# Swapping side chains on a minibinder against a barstar-domain protein

Our target was a barstar (barnase inhibitor) domain-containing protein from Actinomycetes: MGCDIHGRVECRSGHGARDYDEDDWDCAIDLELLYHGRNYASFGCLFGVRNGWDCPPLAAGRGLPEDASTPTRRAFDDPDWHSPSWIGWDELQRADWDVKASGEDPPTRREVVLEDERWAPVWEVMRTLAGLYGDDHVRLVVWFDN

We began with this 73-residue minibinder: MDIDKDKDKRILIEVDYHKNKDRIRTFERDDDDKEYEYEISLTDFSEEFLDVLVKFFKKRYSKVEVKTYNKKR

Predicted complex (target, then binder):
Amino acid sequence: MGCDIHGRVECRSGHGARDYDEDDWDCAIDLELLYHGRNYASFGCLFGVRNGWDCPPLAAGRGLPEDASTPTRRAFDDPDWHSPSWIGWDELQRADWDVKASGEDPPTRREVVLEDERWAPVWEVMRTLAGLYGDDHVRLVVWFDN
Amino acid sequence: MDIDKDKDKRILIEVDYHKNKDRIRTFERDDDDKEYEYEISLTDFSEEFLDVLVKFFKKRYSKVEVKTYNKKR
């Protein structure tokens, strides 16, 4: 049985509305429109899911952000889905991409994540949004199902 | 290594200059007549972001449409 990643790219502008009933973060785009695939090594290196290479994850097990947008919270709606987490674009920029996974002649986090073309659309969208709003105003929120 | 392209999925990007927001909707062909709606809620609209999205979606899908509302001048 395979493992699928789901999620949302979220962003926050510096000019957000001040109505107290509105979300601070916006759900910018569904991950399904950007990422197609099951790169388990990357799920492991990023979020600690299916971590067969035992690569130290960047953002394992954080749950949904407490301030997740309403569309994001509603999207995580199946009791069988698991391992919600998130990572900021600022955190991705600061990450140590040269960390090696376990085993003989293991890949680096860079090789598993940044060099995987299936992830490239996600990073390009996040980078573009971060250029508009700031590195700490863009994040990827994820969860998994089997 | 086959990257699955969903050539039948319809991507609708709506831009409303009056409301300063972007909106993305998707439509799936081979399912029920479902309309998926994805909204980009930005307080400052950027043509650069729109260009990026159009390029990405045109690489993945064959049916990409952009609709604009309240565009002035």

Let's look first at the site. The target offered a strand carrying A28, I29 and D30, an adjoining stretch with E32, L33 and H36, and a largely nonpolar helical face from P121 to Y133. The binder laid its second helix against that face and reached toward H36, while its second and third strands covered the region from the target's A28 to L33.

Every structure and outcome here came from a prediction model, so take them as plausible guesses rather than measurements. Each trial made swaps in the best binder so far, which I'll call the baseline.

## 1. T43A/F49I

The binder bearing T43A/F49I was predicted to outperform the baseline, and replaced it. In the second helix, F49 had rested on the target's L129 and L132; isoleucine kept L129 and met T128 instead. Loop residue 43 still grazed the target's S13, and now Y133 too. The helix may have seated better, but we couldn't divide the credit between the swaps.

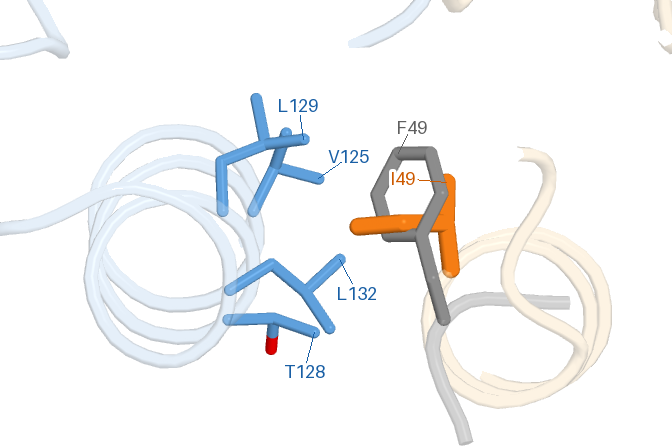
F49I beside the target's V125, T128, L129 and L132, with the old side chain gray, the new one orange and target residues blue. In every panel, a dashed line is a polar contact in that particular model; some don't hold up in repeat predictions, and the text doesn't count them.

## 2. D2K/K5P

Against the target, the D2K/K5P form was computed to perform worse than the baseline, and was dropped. Neither position held a steady contact before or after, yet the pose moved. Proline may have disturbed the binder's first helix; the contacts themselves offered no explanation.

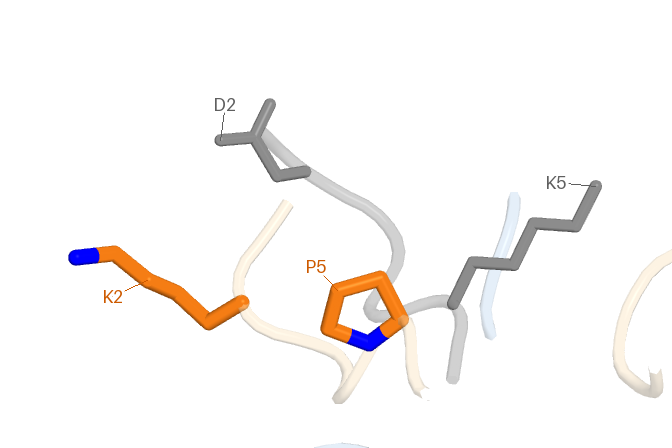
D2K and K5P, with the old binder laid onto the new pose and no target residue near enough to draw.

## 3. M1H/T26I/L42I/A43H

In this model, M1H/T26I/L42I/A43H appeared to leave the binder worse at binding the target, so the baseline stayed. M1 had made no lasting contact, T26 had brushed the target's L33, and loop residues L42 and A43 had lain lightly against its Y133. The variant had no reliable placement. Histidine might have crowded that loop, though nothing isolated it.

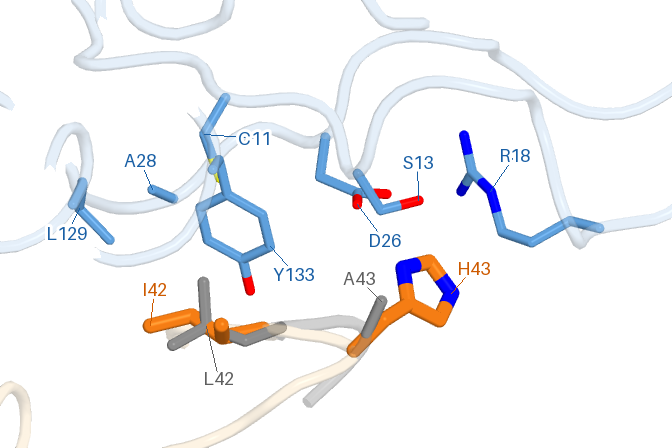
A43H and L42I, with the variant laid onto the earlier pose, near the target's S13, D26, L129 and Y133.

## 4. K5P/R60I

The binder bearing K5P/R60I was predicted to underperform the baseline, and was set aside. R60, in the second helix, had hydrogen-bonded to the target's H36 and to the backbone of L33 and L34. Isoleucine kept the packing on H36, but its side chain cannot donate hydrogen bonds, and the pose shifted. That was a plausible cost, although K5P, again without contacts, could have contributed.

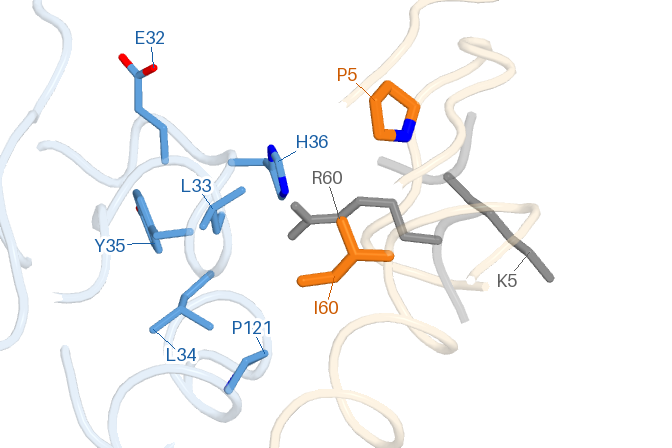
R60I and K5P, with the target's L33, L34 and H36 among the residues drawn.

## 5. Y36F/S41P

Against the target, the Y36F/S41P form was predicted to perform on a par with the baseline, which we kept. Both swaps lay in the third strand. Binder position 36 had no steady partner either way, while the light contacts of position 41 moved from the target's C27 and A28 toward C11, S13 and Y133. In the altered pose, binder Y38 gained a hydrogen bond to the target's D30, and R60 to its E32 backbone, without net benefit.

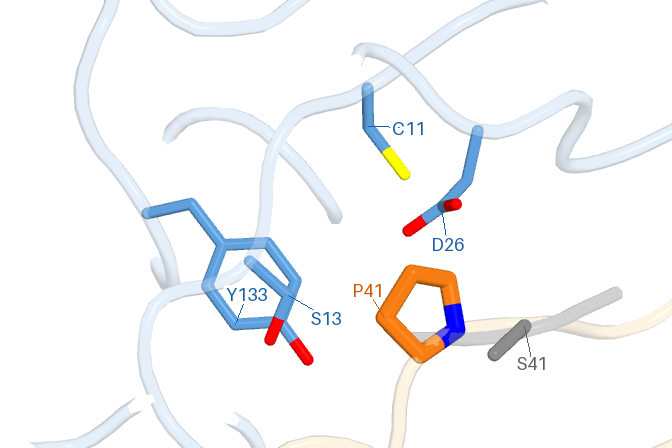
S41P near the target's C11, S13, D26 and Y133, with the old binder laid onto the new pose.

## 6. S41W/E48R/V52L/R60A

In this model, S41W/E48R/V52L/R60A appeared to weaken binding, and we did not keep it. Binder E48 and V52 had both leaned on the target's T128, with V52 also on E124. The swaps enlarged positions 41 and 52, reversed the charge at 48 and removed R60's hydrogen-bonding group. No dependable pose emerged to distinguish these effects.

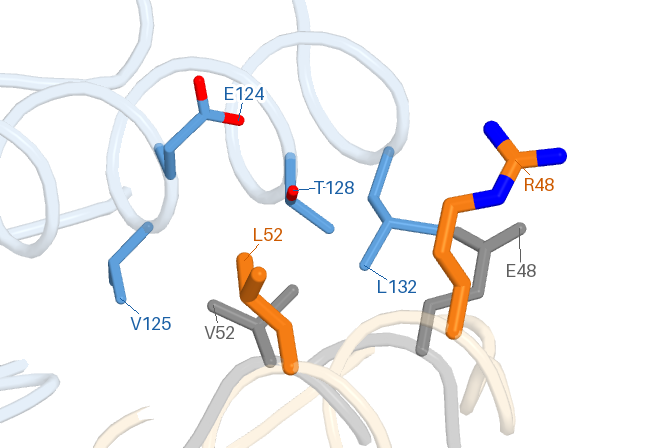
V52L and E48R beside the target's E124, V125, T128 and L132.

## 7. S41I/L42W/E48R/R60H

The binder bearing S41I/L42W/E48R/R60H fell short of the baseline in the prediction, and was discarded. The model could not place it with confidence. Binder S41 and L42 had only skimmed the target, and both gained bulk. Histidine is shorter than arginine, so position 60 perhaps could no longer reach the backbone of the target's L33 and L34.

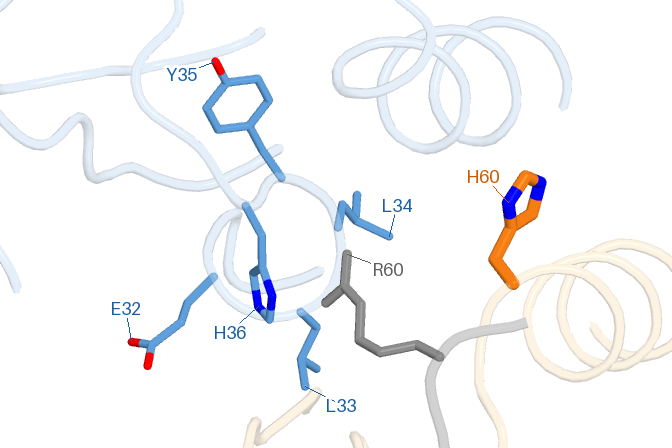
R60H near the target's L33, L34 and H36, with the variant laid onto the earlier pose.

## 8. D2N/E39G/E48R/K55Q

Against the target, the D2N/E39G/E48R/K55Q form was computed to perform far worse than the baseline, and was rejected. Its pose was uncertain. Binder D2 and K55 had lacked steady partners, and E39 had only grazed the target's A28. Glycine may have loosened the third strand, or arginine may have fitted poorly against the target's T128.

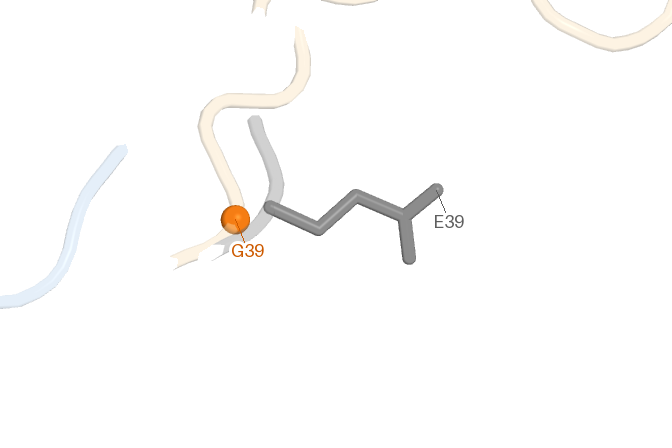
E39G, with the variant laid onto the earlier pose and no target residue close enough to show.

## 9. L42F/D44N/E48R/I49F

In this model, L42F/D44N/E48R/I49F appeared to leave the binder worse at binding, with no settled pose, so the baseline stood. The swaps altered the loop beside the target's Y133 and the helix residues on its T128 and L129. Notice that every variant containing E48R had fared poorly. That made it a suspect, but it had never been tried alone.

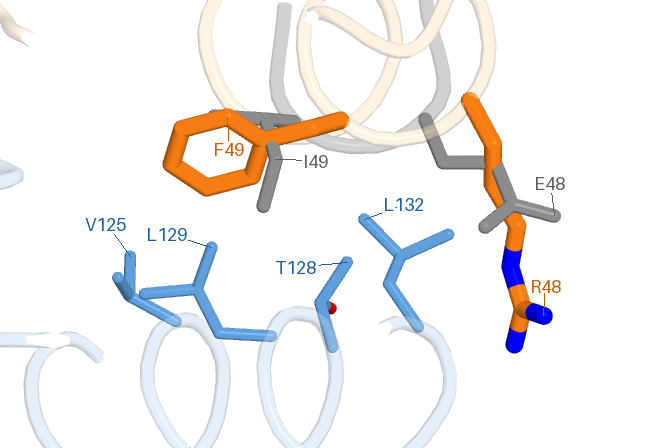
I49F and E48R beside the target's V125, T128, L129 and L132.

## 10. D2K/E39D/I49Y/F56L

The binder bearing D2K/E39D/I49Y/F56L was predicted to outperform the baseline, and all four swaps went forward. The pose shifted, and Y49 packed on the target's L129 while hydrogen-bonding to the backbone of A28. Tyrosine can do both because its nonpolar ring ends in a hydroxyl, which isoleucine lacks. Binder L56 kept the target's P121 but let go of E124, and K2 and D39 made no steady contact. The new bond was an appealing explanation, though not an isolated one.

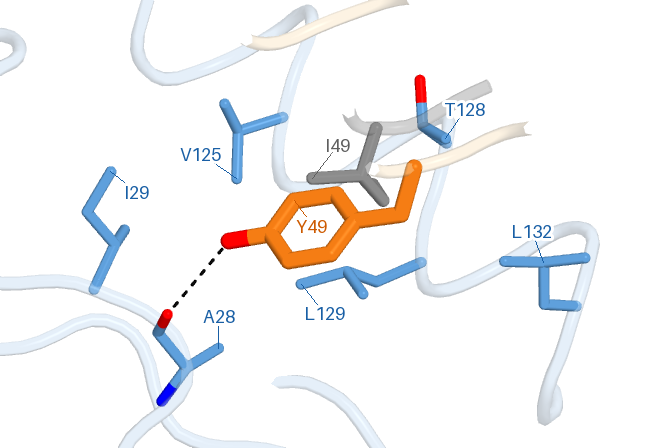
I49Y among the target's A28, I29, V125, T128, L129 and L132.

## 11. L56F/R60K

Against the target, the L56F/R60K form was predicted to perform far worse than the baseline, and was dropped. Phenylalanine actually touched more of the target, adding E124 and V125 to P121. Lysine bonded to the target's L34 backbone but lost both the packing and the hydrogen bond at H36. Arginine's broad, flat tip probably suited that histidine better, though the larger ring at 56 may also have hurt.

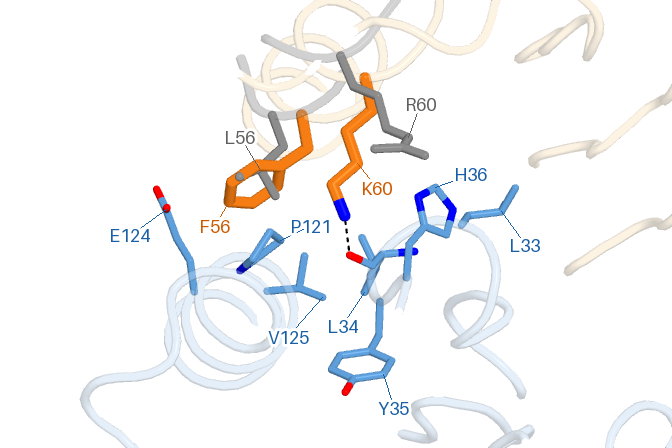
L56F and R60K near the target's L34, H36, P121, E124 and V125.

## 12. Y38R/I40F/D44T/L53Q

In this model, Y38R/I40F/D44T/L53Q appeared to leave the binder far worse at binding the target, and it went no further. On the third strand, Y38 had covered the target's D30, E32 and L33, and I40 its A28 and I29. Binder D44 had bonded through backbone to the target's Y133, and L53 had brushed I29 and V125. Adding charge, bulk and polarity around this nonpolar patch plausibly spoiled the fit; no trustworthy pose remained.

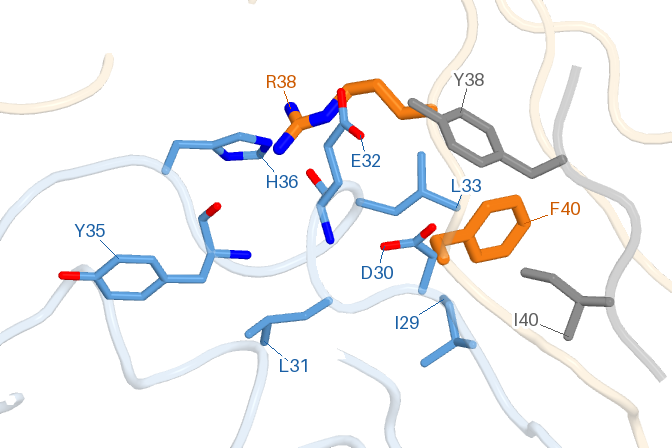
Y38R and I40F near the target's I29, D30, E32 and L33, with the variant laid onto the earlier pose.

## 13. E28K/L42Q/Y49D/L56V

The binder bearing E28K/L42Q/Y49D/L56V was predicted to underperform the baseline by a wide margin, and was rejected. It could not be placed reliably. Aspartate at 49 would put a charge by the target's L129, too short to reach the A28 backbone as tyrosine had. Meanwhile binder L42, on the target's A28, turned polar, L56 on P121 shrank, and E28 near L33 reversed charge.

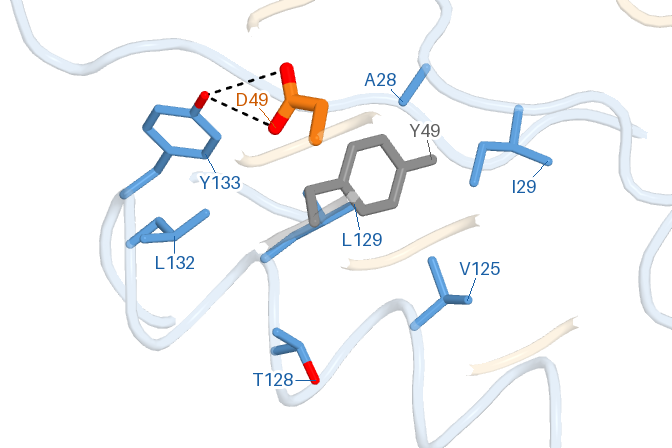
Y49D beside the target's A28, I29, L129 and their neighbors.

## 14. E28P/D44N

Against the target, the E28P/D44N form was computed to perform about as well as the baseline, which stayed in place. Binder position 28 brushed the target's L33 as before. Loop residue 44 traded its backbone hydrogen bond with the target's Y133 for packing on H15, which suggested that this bond was replaceable.

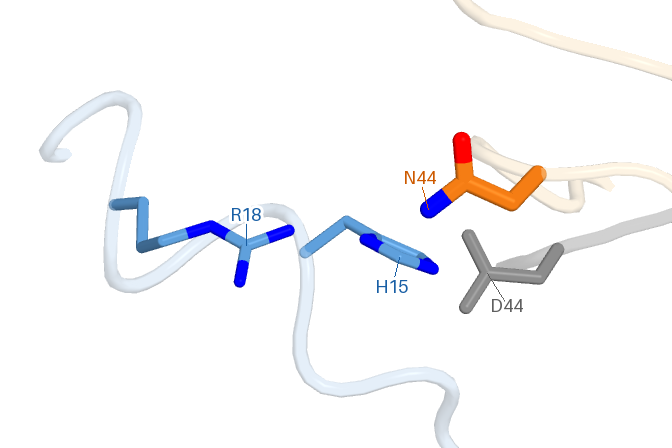
D44N near the target's H15 and R18, with the old binder laid onto the new pose.

## 15. A43V/L53A/R60W/Y61Q

In this model, A43V/L53A/R60W/Y61Q appeared to weaken binding greatly, so we kept the baseline. Binder A43 had made a backbone hydrogen bond to the target's D26, and R60 had held H36. L53 and Y61 had lightly touched the target's I29 and L33, respectively. Crowding in the loop, a cavity at 53 or the missing arginine could each have mattered, but the pose was too uncertain to tell.

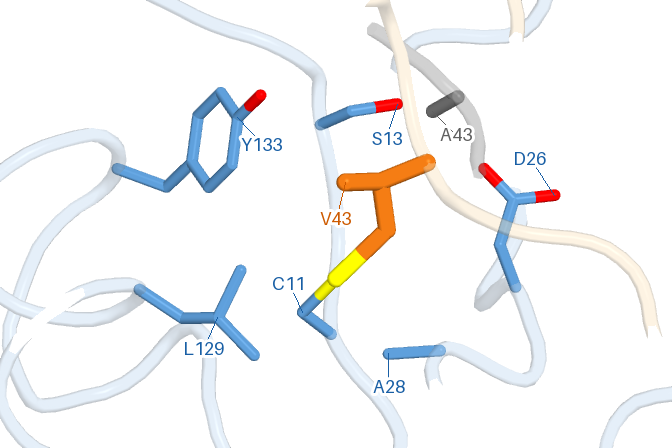
A43V among the target's C11, S13, D26, A28, L129 and Y133.

## 16. T26I/E28L/S41P/L50G

The binder bearing T26I/E28L/S41P/L50G was predicted to outperform the baseline by a wide margin, and took its place. Binder S41 had paired backbone to backbone with the target's C27. Proline lacks a backbone NH, and P41 instead packed on the target's S13 and Y133, with a backbone hydrogen bond to Y133, while binder D44 lost its own. Binder position 26 left the target's L33, position 28 still skimmed it, and position 50 remained out of contact.

The new pose also recruited unchanged binder residues: R23 formed a salt bridge with the target's D26, K34 formed one with E32, and Y36 packed on D30. Since S41P had brought no gain alongside Y36F in trial 5, the benefit probably depended on the combination.

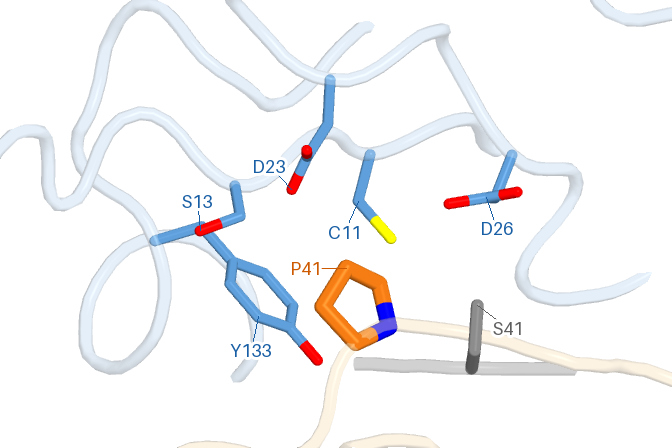
S41P near the target's C11, S13, D23, D26 and Y133, with the old binder laid onto the new pose.

## 17. R23F/L28I/V52I/F57L

Against the target, the R23F/L28I/V52I/F57L form was predicted to perform far worse than the baseline, and was discarded. No convincing pose was found. Phenylalanine could not sustain the salt bridge from the binder's second strand to the target's D26. The milder swaps reshaped side chains facing the target's L33, E124 and T128, and may have added to the loss.

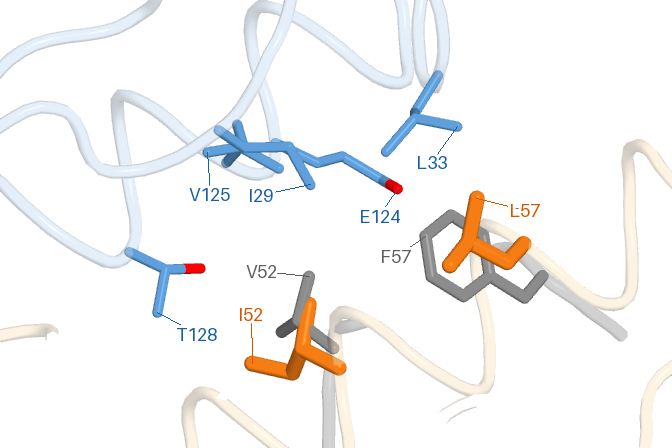
V52I and F57L beside the target's I29, L33, E124, V125 and T128.

## 18. R23Y/Y49L/V52M/F57M

In this model, R23Y/Y49L/V52M/F57M appeared to leave the binder far worse at binding, without a dependable pose, and the baseline held. The charge facing the target's D26 was gone again, as was the hydroxyl that could reach its A28 backbone. Flexible methionines replaced the side chains on the target's T128 and L33. Nonpolar bulk alone was apparently not enough here.

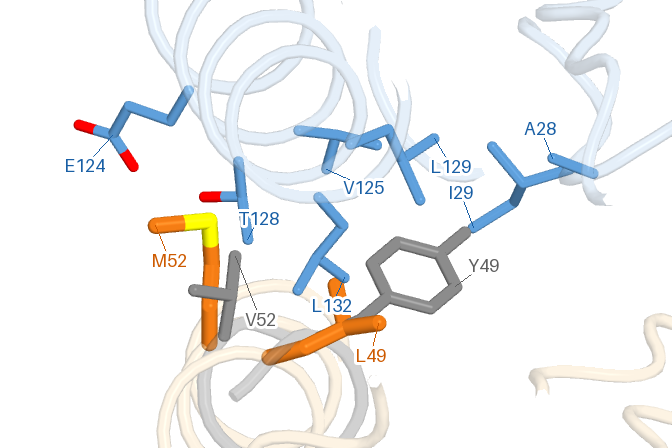
Y49L and V52M near the target's A28, E124, V125, T128 and L129.

## 19. K5P/Y36F

The binder bearing K5P/Y36F was predicted to fall far below the baseline, and was not kept. Binder Y36 had packed on the target's D30, E32 and L33 and hydrogen-bonded to E32. Without the hydroxyl, F36 held no steady contact, and binder K34 lost its salt bridge to E32. New packing, by binder P41 on the target's D26 and F45 on L132, did not compensate.

Recall that Y36F had seemed harmless in trial 5, when that tyrosine had no partner. Its value probably depended on the pose, although K5P, present only in losing variants, could share the blame.

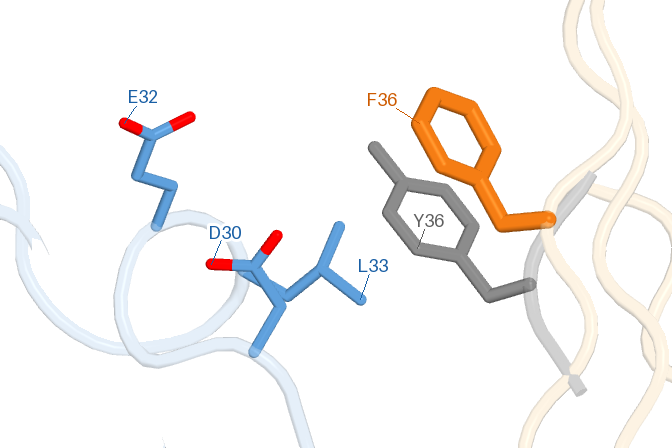
Y36F beside the target's D30, E32 and L33.

## What this target wanted

The best design came from trial 16, with a confidently modelled interface and far better predicted binding than the start. It carried D2K/T26I/E28L/E39D/S41P/T43A/F49Y/L50G/F56L.

Here is its sequence: MKIDKDKDKRILIEVDYHKNKDRIRIFLRDDDDKEYEYDIPLADFSEEYGDVLVKLFKKRYSKVEVKTYNKKR

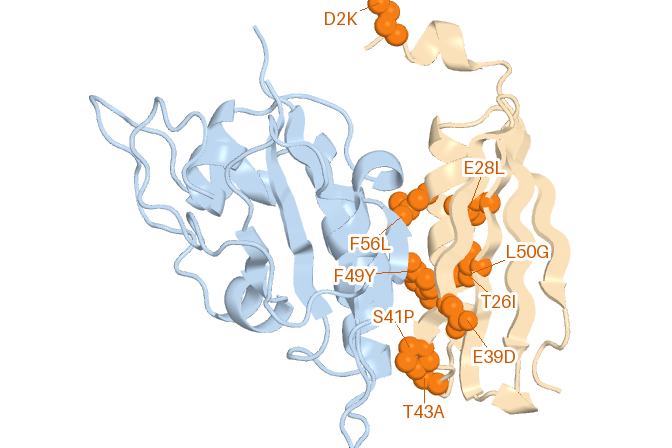
The whole final complex, target pale blue and binder pale orange, with side chains that differ from the start as orange spheres.

So what did the predictions favor? In the center, they favored nonpolar packing with well-placed hydroxyls. Binder Y49 lay on the target's V125, T128 and L129 and bonded to its A28 backbone, while binder Y36 and Y38 covered the target's L33 and bonded to E32 and D30, respectively.

Around these, the favored side chains were nonpolar and mostly compact: binder I40 on the target's C11 and A28, P41 on S13 and Y133, A43 on L132, V52 on E124 and T128, L56 on P121, and the larger F57 on L33. At the rim, positive charges met the target's acids, with binder R23 on D26, K34 on E32 and K55 on E124. Binder R60 held the target's H36, and every variant replacing it did worse.

The predictions argued against stripping those hydroxyls or arginines, putting charge into the nonpolar center, or introducing K5P or E48R. Because swaps always came in groups, each of these preferences remained an inference, tied to the pose in which we saw it.